Fitting a helical minibinder to a dehydratase surface

How do you cover a greasy patch of protein when it is bordered by charges and polar backbone? Nonpolar groups gain from being shielded from water, while polar groups need new partners if they are buried. That is the problem at this site on a putative pterin-4-alpha-carbinolamine dehydratase from Gulosibacter, where a helix lies beside strands and loops.

The target: MARISTEEAQRAVPNWRVGEDGLEVDLKAKDFREAFDFLTKIAELAEAQQHHPDFNVRYNRIWLRVMSHDIQGLSDRDIRFAQAAETVIEESGLERS

The starting 76-residue minibinder: MSEKTREFLEKVDRILEEVAEQGSLEEMLELYEERKKELDREIKEFSAKEQIKLAWKVFKALFELMREWEEREKNQ

Folding the sequences together gives this model.
């Protein structure tokens, strides 16, 4: 598992906010039910990849952050997770905020 | 499991029992959102790694509760 630079990560996930403390996205759903359904799909993804993001949901607003705590930085696992999550975002139709 | 973790999870269980007593999915979500503010404050007392694990445990427990409620609704 190799550390990934923020520049490499940004190129790999252009729609995500990239920092030393993780890959982040803020999303807006139509309502809480839609946000809940989206997070259910993210939970399944996290279990499948054995890599879990940090998250917060407040009404229809969702925040996700994925990072590799064991190396205190970004790795290939974070990129793969964010790319798979991006597909879920696109299929769900949630807005970026 | 630490005593702090057990106490947190017991509080989650009590909150979800209260949520389960509401009469509609909308009321359940409203109450959960209000109680979540308390859980969000308390979860900060844990390490970053534990916060993530606990947050997903709470979400999965809520998910199961809501799924069970929807199944009861269909079978009435």

All structures here are computer-generated, and the binding effects are predicted from them, not measured. Each step applies one or more binder edits to the running best, initially the starting design.

Would L29T bind the target less well than the running best? Prediction: no, about as well. Position 29, on the binder's second helix, rests against target F32 as either leucine or threonine, and binder E33 picks up a contact with target Y59. The smaller, more polar residue seems tolerated, but is not carried forward.

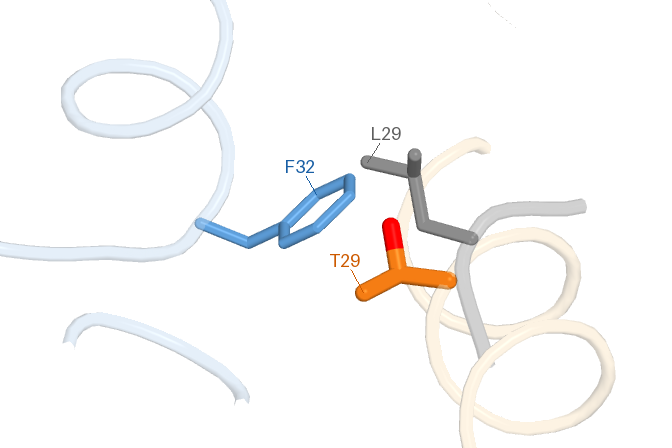
L29T beside target F32, with the old side chain gray, the new one orange and target residues blue, as in all the close-ups. In every panel, a dashed line is a polar contact in that particular model; the discussion ignores those that don't recur across predictions.

Is binding enhanced by W56M? Prediction: no, diminished. From the binder's third helix, W56 lies against target I42, A43, H52, P53 and F55 and hydrogen-bonds to the P53 backbone. The variant has no reliable placement, plausibly because methionine supplies neither the broad ring nor its NH donor.

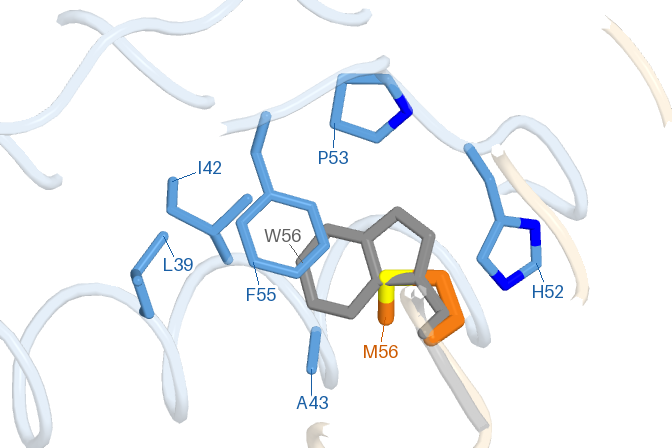
W56M laid onto the earlier pose, with target L39, I42, A43, H52, P53 and F55.

Is E33K/A55I a gain or a loss for binding? Prediction: seemingly a loss. Binder E33, on the second helix, grazes target V57, R58 and Y59, while binder A55, on the third, sits against target F55. One edit reverses a charge and the other adds bulk. The resulting pose is uncertain, and this step cannot separate their effects.

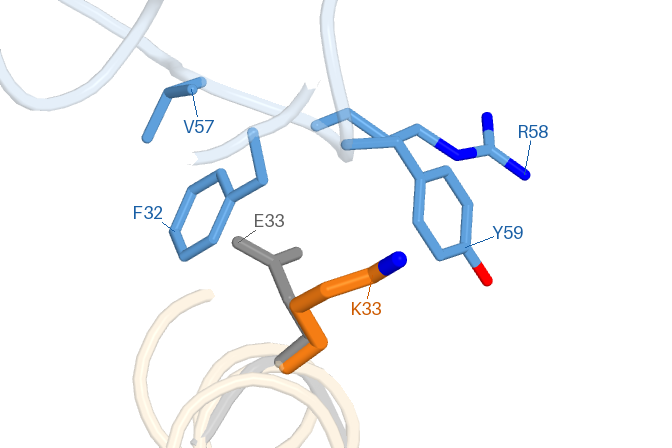
E33K in the double variant laid onto the earlier pose, with target F32, V57, R58 and Y59.

How does binding shift, if at all, with E33Y? Prediction: it doesn't appreciably shift. Tyrosine presses against target V57, R58 and Y59, which glutamate only brushes, and hydrogen-bonds to the V57 backbone. The fuller contact brings no evident benefit, so E33 stays.

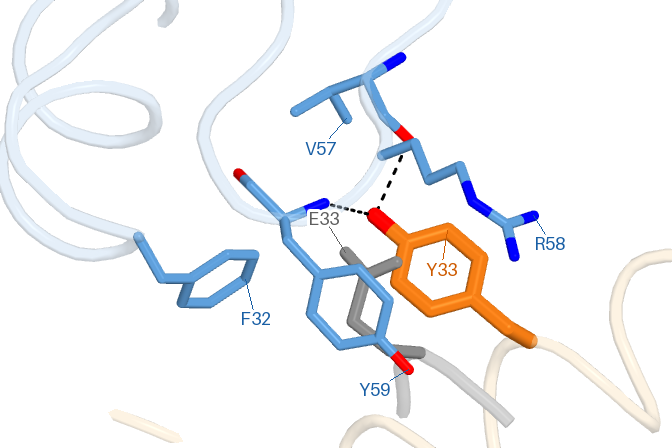
E33Y with target F32, V57, R58 and Y59.

What does L62K do to affinity for the target? Prediction: reduces it. L62, on the binder's third helix, leans on target F36, and with lysine the model finds no convincing arrangement. A charged group is probably a poor replacement for hydrocarbon against that ring.

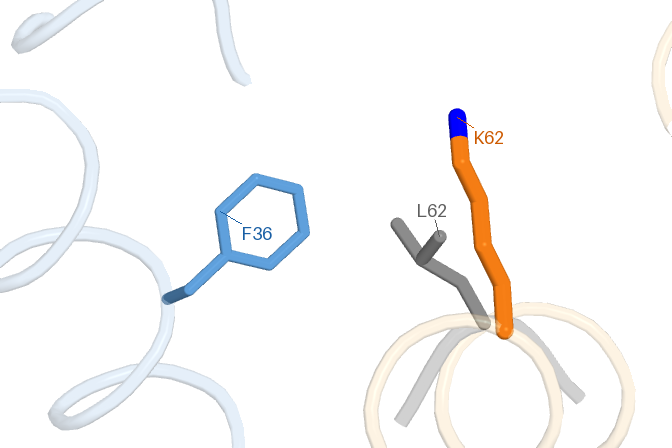
L62K beside target F36.

K36M: keep or toss, binding-wise? Prediction: either, as binding is essentially unaffected. Lysine on the binder's second helix skims target N56 and V57, whereas methionine makes no lasting contact. The salt bridge from binder K60 to target E47 also disappears, which suggests it contributes little. The running best stands.

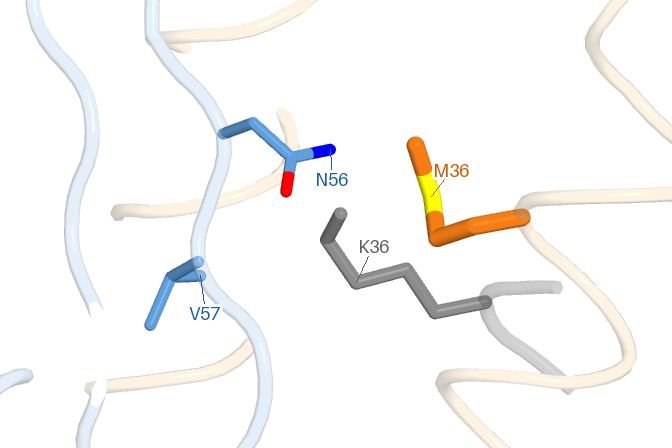
K36M with target N56 and V57.

Would A55I bind less well than the running best? Prediction: yes, less well. Alanine fits against target F55, but the isoleucine variant cannot be placed with confidence. Branching so near the binder's backbone may crowd this spot. This edit could by itself account for the predicted loss with E33K/A55I, leaving the effect of E33K unknown.

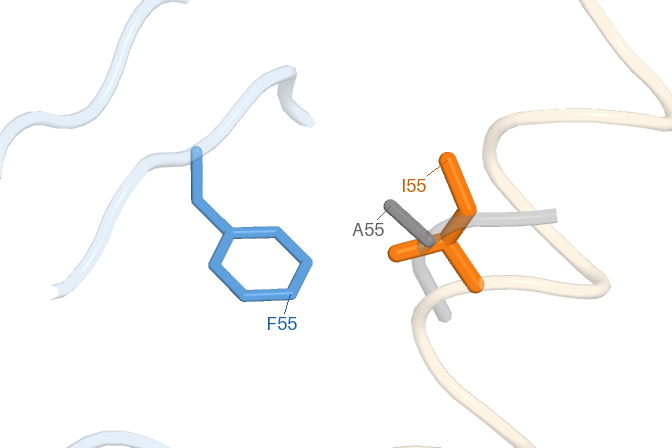
A55I beside target F55.

Is binding enhanced by M66F? Prediction: no, essentially unaltered. M66, on the binder's third helix, has no steady partner. Phenylalanine reaches target F32 and F36, and binder K36 gains a hydrogen bond to target N56. The ring seems to fit without paying off, and it is not retained.

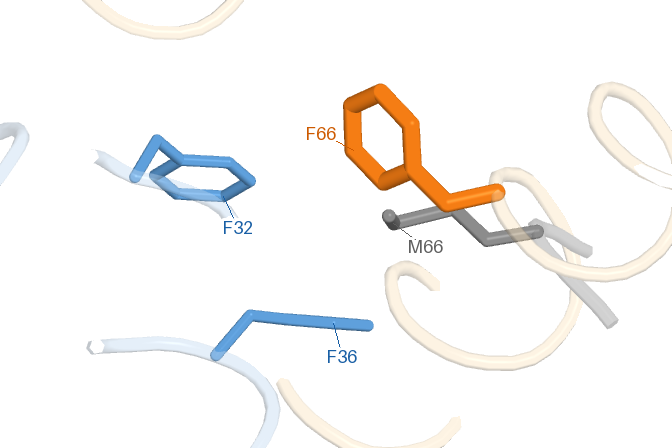
M66F with target F32 and F36.

Is F59E a gain or a loss for binding? Prediction: seemingly a loss. F59, on the binder's third helix, nestles among target F36, L39, T40 and F55. Glutamate leaves the binding mode unresolved, probably because it removes the ring and brings a charge into largely nonpolar surroundings.

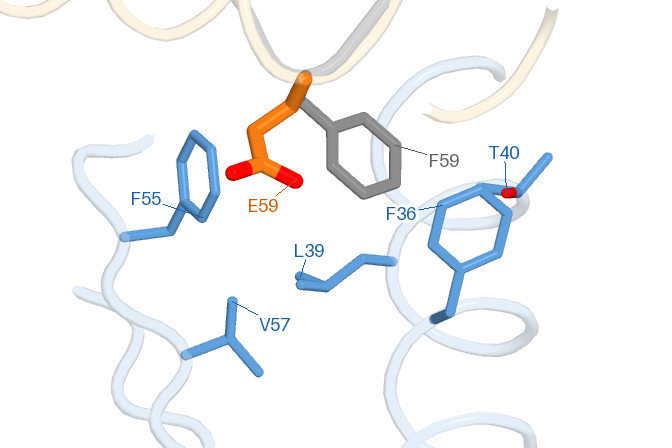
F59E laid onto the earlier pose, with target F36, L39, T40, F55 and V57.

How does binding shift with E70I? Prediction: it shifts downward. E70, far along the binder's third helix, forms a salt bridge with target R33. Isoleucine cannot pair with arginine that way, and no dependable pose emerges. The charge pair may help secure this end of the helix.

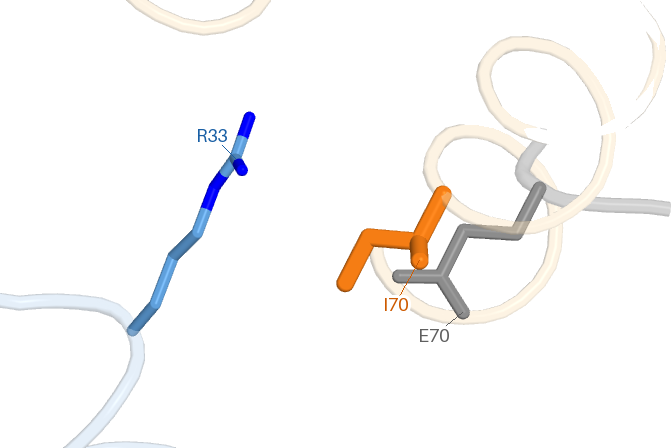
E70I beside target R33.

What does F59T do to affinity? Prediction: reduces it. Threonine is neutral, yet this variant also lacks a trustworthy fit. Charge therefore seems not to be the whole story at binder position 59: both replacements give up the large nonpolar surface that meets target F36, L39, T40 and F55.

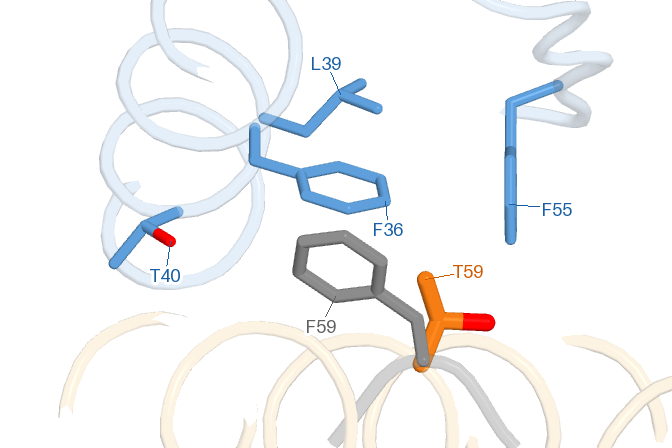
F59T with target F36, L39, T40 and F55.

L25D: keep or toss, binding-wise? Prediction: toss, as binding worsens. L25, on the binder's second helix, makes only glancing contact with target R33. Aspartate might look like a partner for arginine, but the variant's placement is doubtful. So light a contact does not explain the result, and leucine may instead support the binder's own fold.

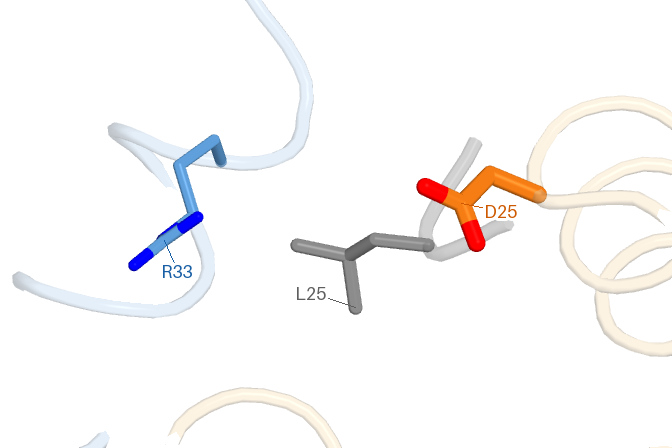
L25D laid onto the earlier pose, with target R33.

Would D40N/I52K bind less well than the running best? Prediction: no, about as well. Binder position 40, on the second helix, loses its faint touch on target N56. On the third helix, I52 lies against target H52, D54 and H69. Lysine keeps both histidine contacts, forms a salt bridge with D54 and hydrogen-bonds to H69.

Elsewhere, binder K53, W56 and F63 gain contacts with target H52, L39 and D37 respectively, while binder K60 loses its bridge to target E47. Gains and losses may cancel, and neither edit is adopted.

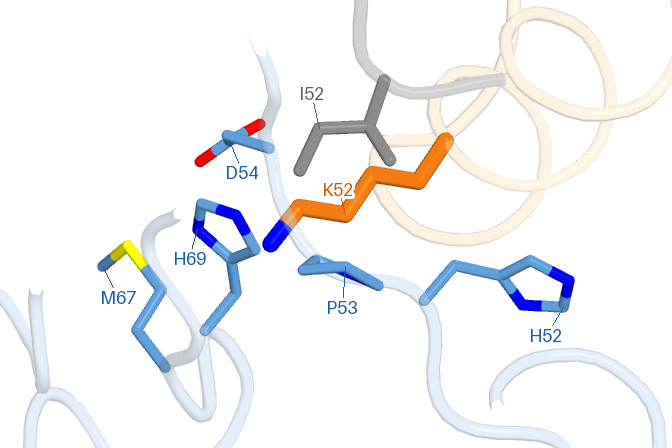
I52K with target H52, P53, D54, M67 and H69.

Is binding enhanced by E33G? Prediction: no, diminished. Glutamate's hold on target V57, R58 and Y59 is tenuous, yet with glycine the model settles on no clear pose. Glycine removes the side chain entirely and tends to destabilize helices, either of which could matter.

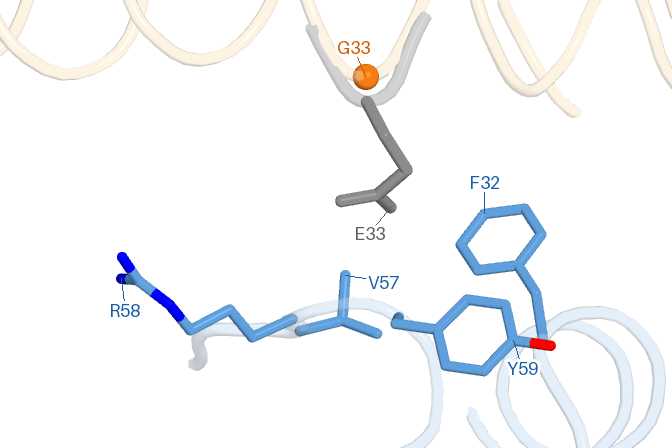
E33G with target F32, V57, R58 and Y59.

Is L29I a gain or a loss for binding? Prediction: seemingly a gain. Isoleucine keeps leucine's contact with target F32, and binder E33 now rests on target Y59. L29T gives those same contacts without a predicted benefit, so they cannot be the full explanation. Isoleucine's particular nonpolar shape may suit the ring better. L29I joins the running best.

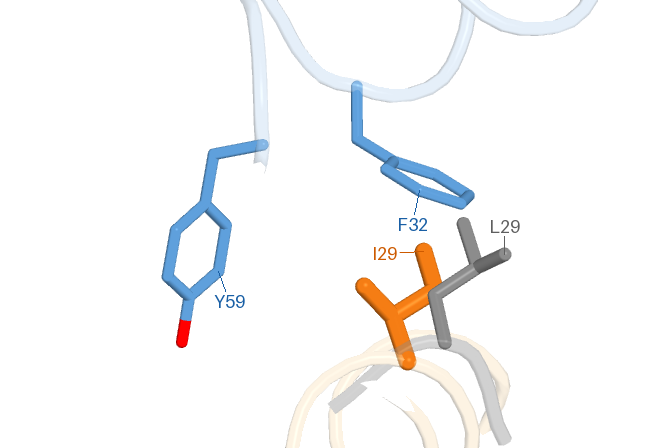
L29I with target F32 and Y59.

How does binding shift with I52L? Prediction: it shifts downward. Isoleucine fits against target H52, D54 and H69, whereas its isomer yields no secure pose. Being hydrophobic is apparently not enough here. Shape may matter, with lysine in D40N/I52K getting by on flexibility and polar bonds.

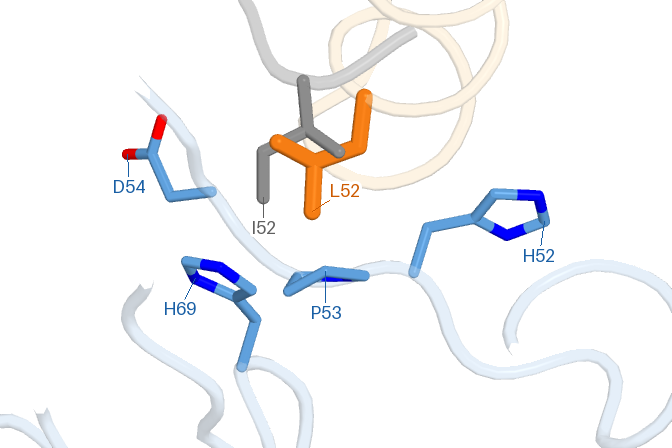
I52L with target H52, P53, D54 and H69.

What does E33Q do to affinity? Prediction: raises it. Glutamine keeps the contact with target Y59 and adds one with target F32. A neutral amide of similar size probably lies between aromatic rings more comfortably than a carboxylate. E33Q is carried forward alongside L29I.

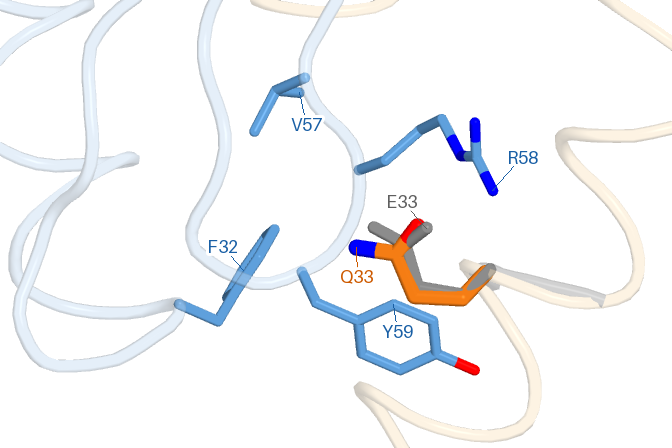
E33Q with target F32, V57, R58 and Y59.

A55K/M66I: keep or toss, binding-wise? Prediction: keep, as binding improves. Binder K55 preserves alanine's contact with target F55, hydrogen-bonds to that residue's backbone and forms a salt bridge with target D54. Unlike isoleucine, lysine is unbranched, which may let it reach these partners without crowding.

Binder M66 by now touches target F36, and I66 does likewise. Binder K36 and K49 also gain contacts with target V57 and H69 respectively. The new polar bonds are a tempting explanation, but neither edit is tested alone, so both enter the running best and share the credit.

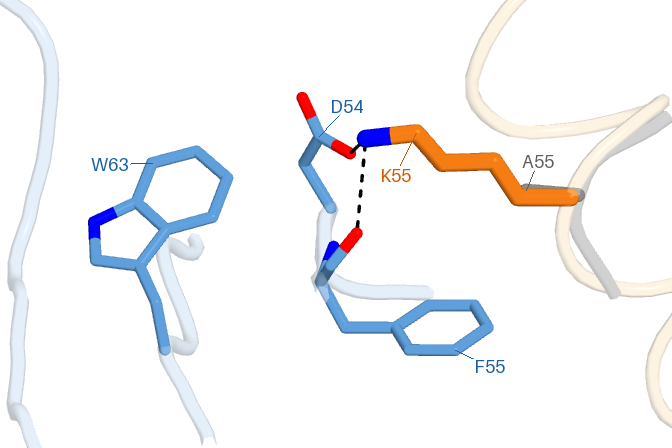
A55K with target D54, F55 and W63.

Would W56N bind less well than the running best? Prediction: yes, far less well. Asparagine touches and hydrogen-bonds to target H52, but gives up tryptophan's contacts with target I42, A43, P53 and F55. The binder shifts, bringing its L25 onto target F32 and F36 and its E26 onto target F32. Binder Q33 leaves target Y59, and binder K36 loses its hydrogen bonds to target N56 and V57. Together with W56M, this suggests that tryptophan anchors the whole arrangement, and it stays.

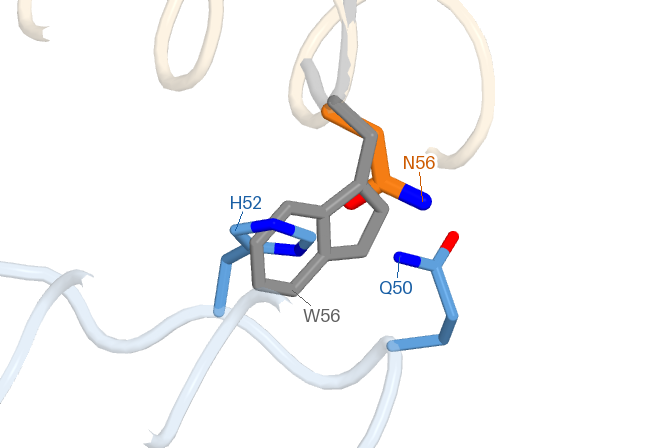
W56N with the old binder laid onto the new pose, showing target Q50 and H52.

The best design overall is L29I/E33Q/A55K/M66I. It has a confidently modelled interface and is predicted to bind far better than the start.

Its sequence: MSEKTREFLEKVDRILEEVAEQGSLEEMIELYQERKKELDREIKEFSAKEQIKLKWKVFKALFELIREWEEREKNQ

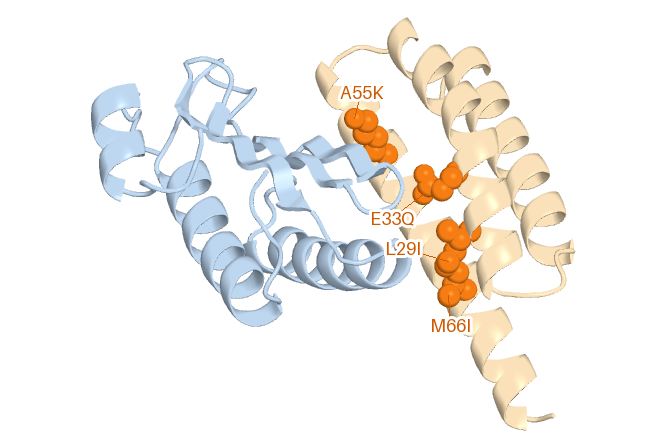
The final complex, with the target pale blue, the binder pale orange and the side chains that differ from the start as orange spheres.

What does this target want? The predictions favor a nonpolar core on the binder's third helix. Tryptophan at 56 spans target I42, A43, H52, P53 and F55 while bonding to the P53 backbone, and phenylalanine at 59 covers target F36, L39 and T40. Binder L62, I66 and the untested F63 complete the cover over target F36.

Around that core, they favor specific shapes and polar partners. Binder I29 and Q33 meet target F32, with Q33 also hydrogen-bonding to the backbone of target Y59, and binder I52 meets target D54 and H69. Binder K55, introduced together with I66, pairs with target D54, and binder E70 pairs with target R33. Binder K36 bonds to the target strand at N56 and V57, though it appears replaceable in the starting design.

The predictions argue against shrinking the binder's aromatics at 56 and 59, putting charge at 59 or 62, or removing the acid at 70. They also disfavor isoleucine at 55, leucine at 52, glycine at 33 and aspartate at 25. Larger rings at 33 or 66 add contacts without improving predicted binding, so a close chemical match seems to count for more than extra contact.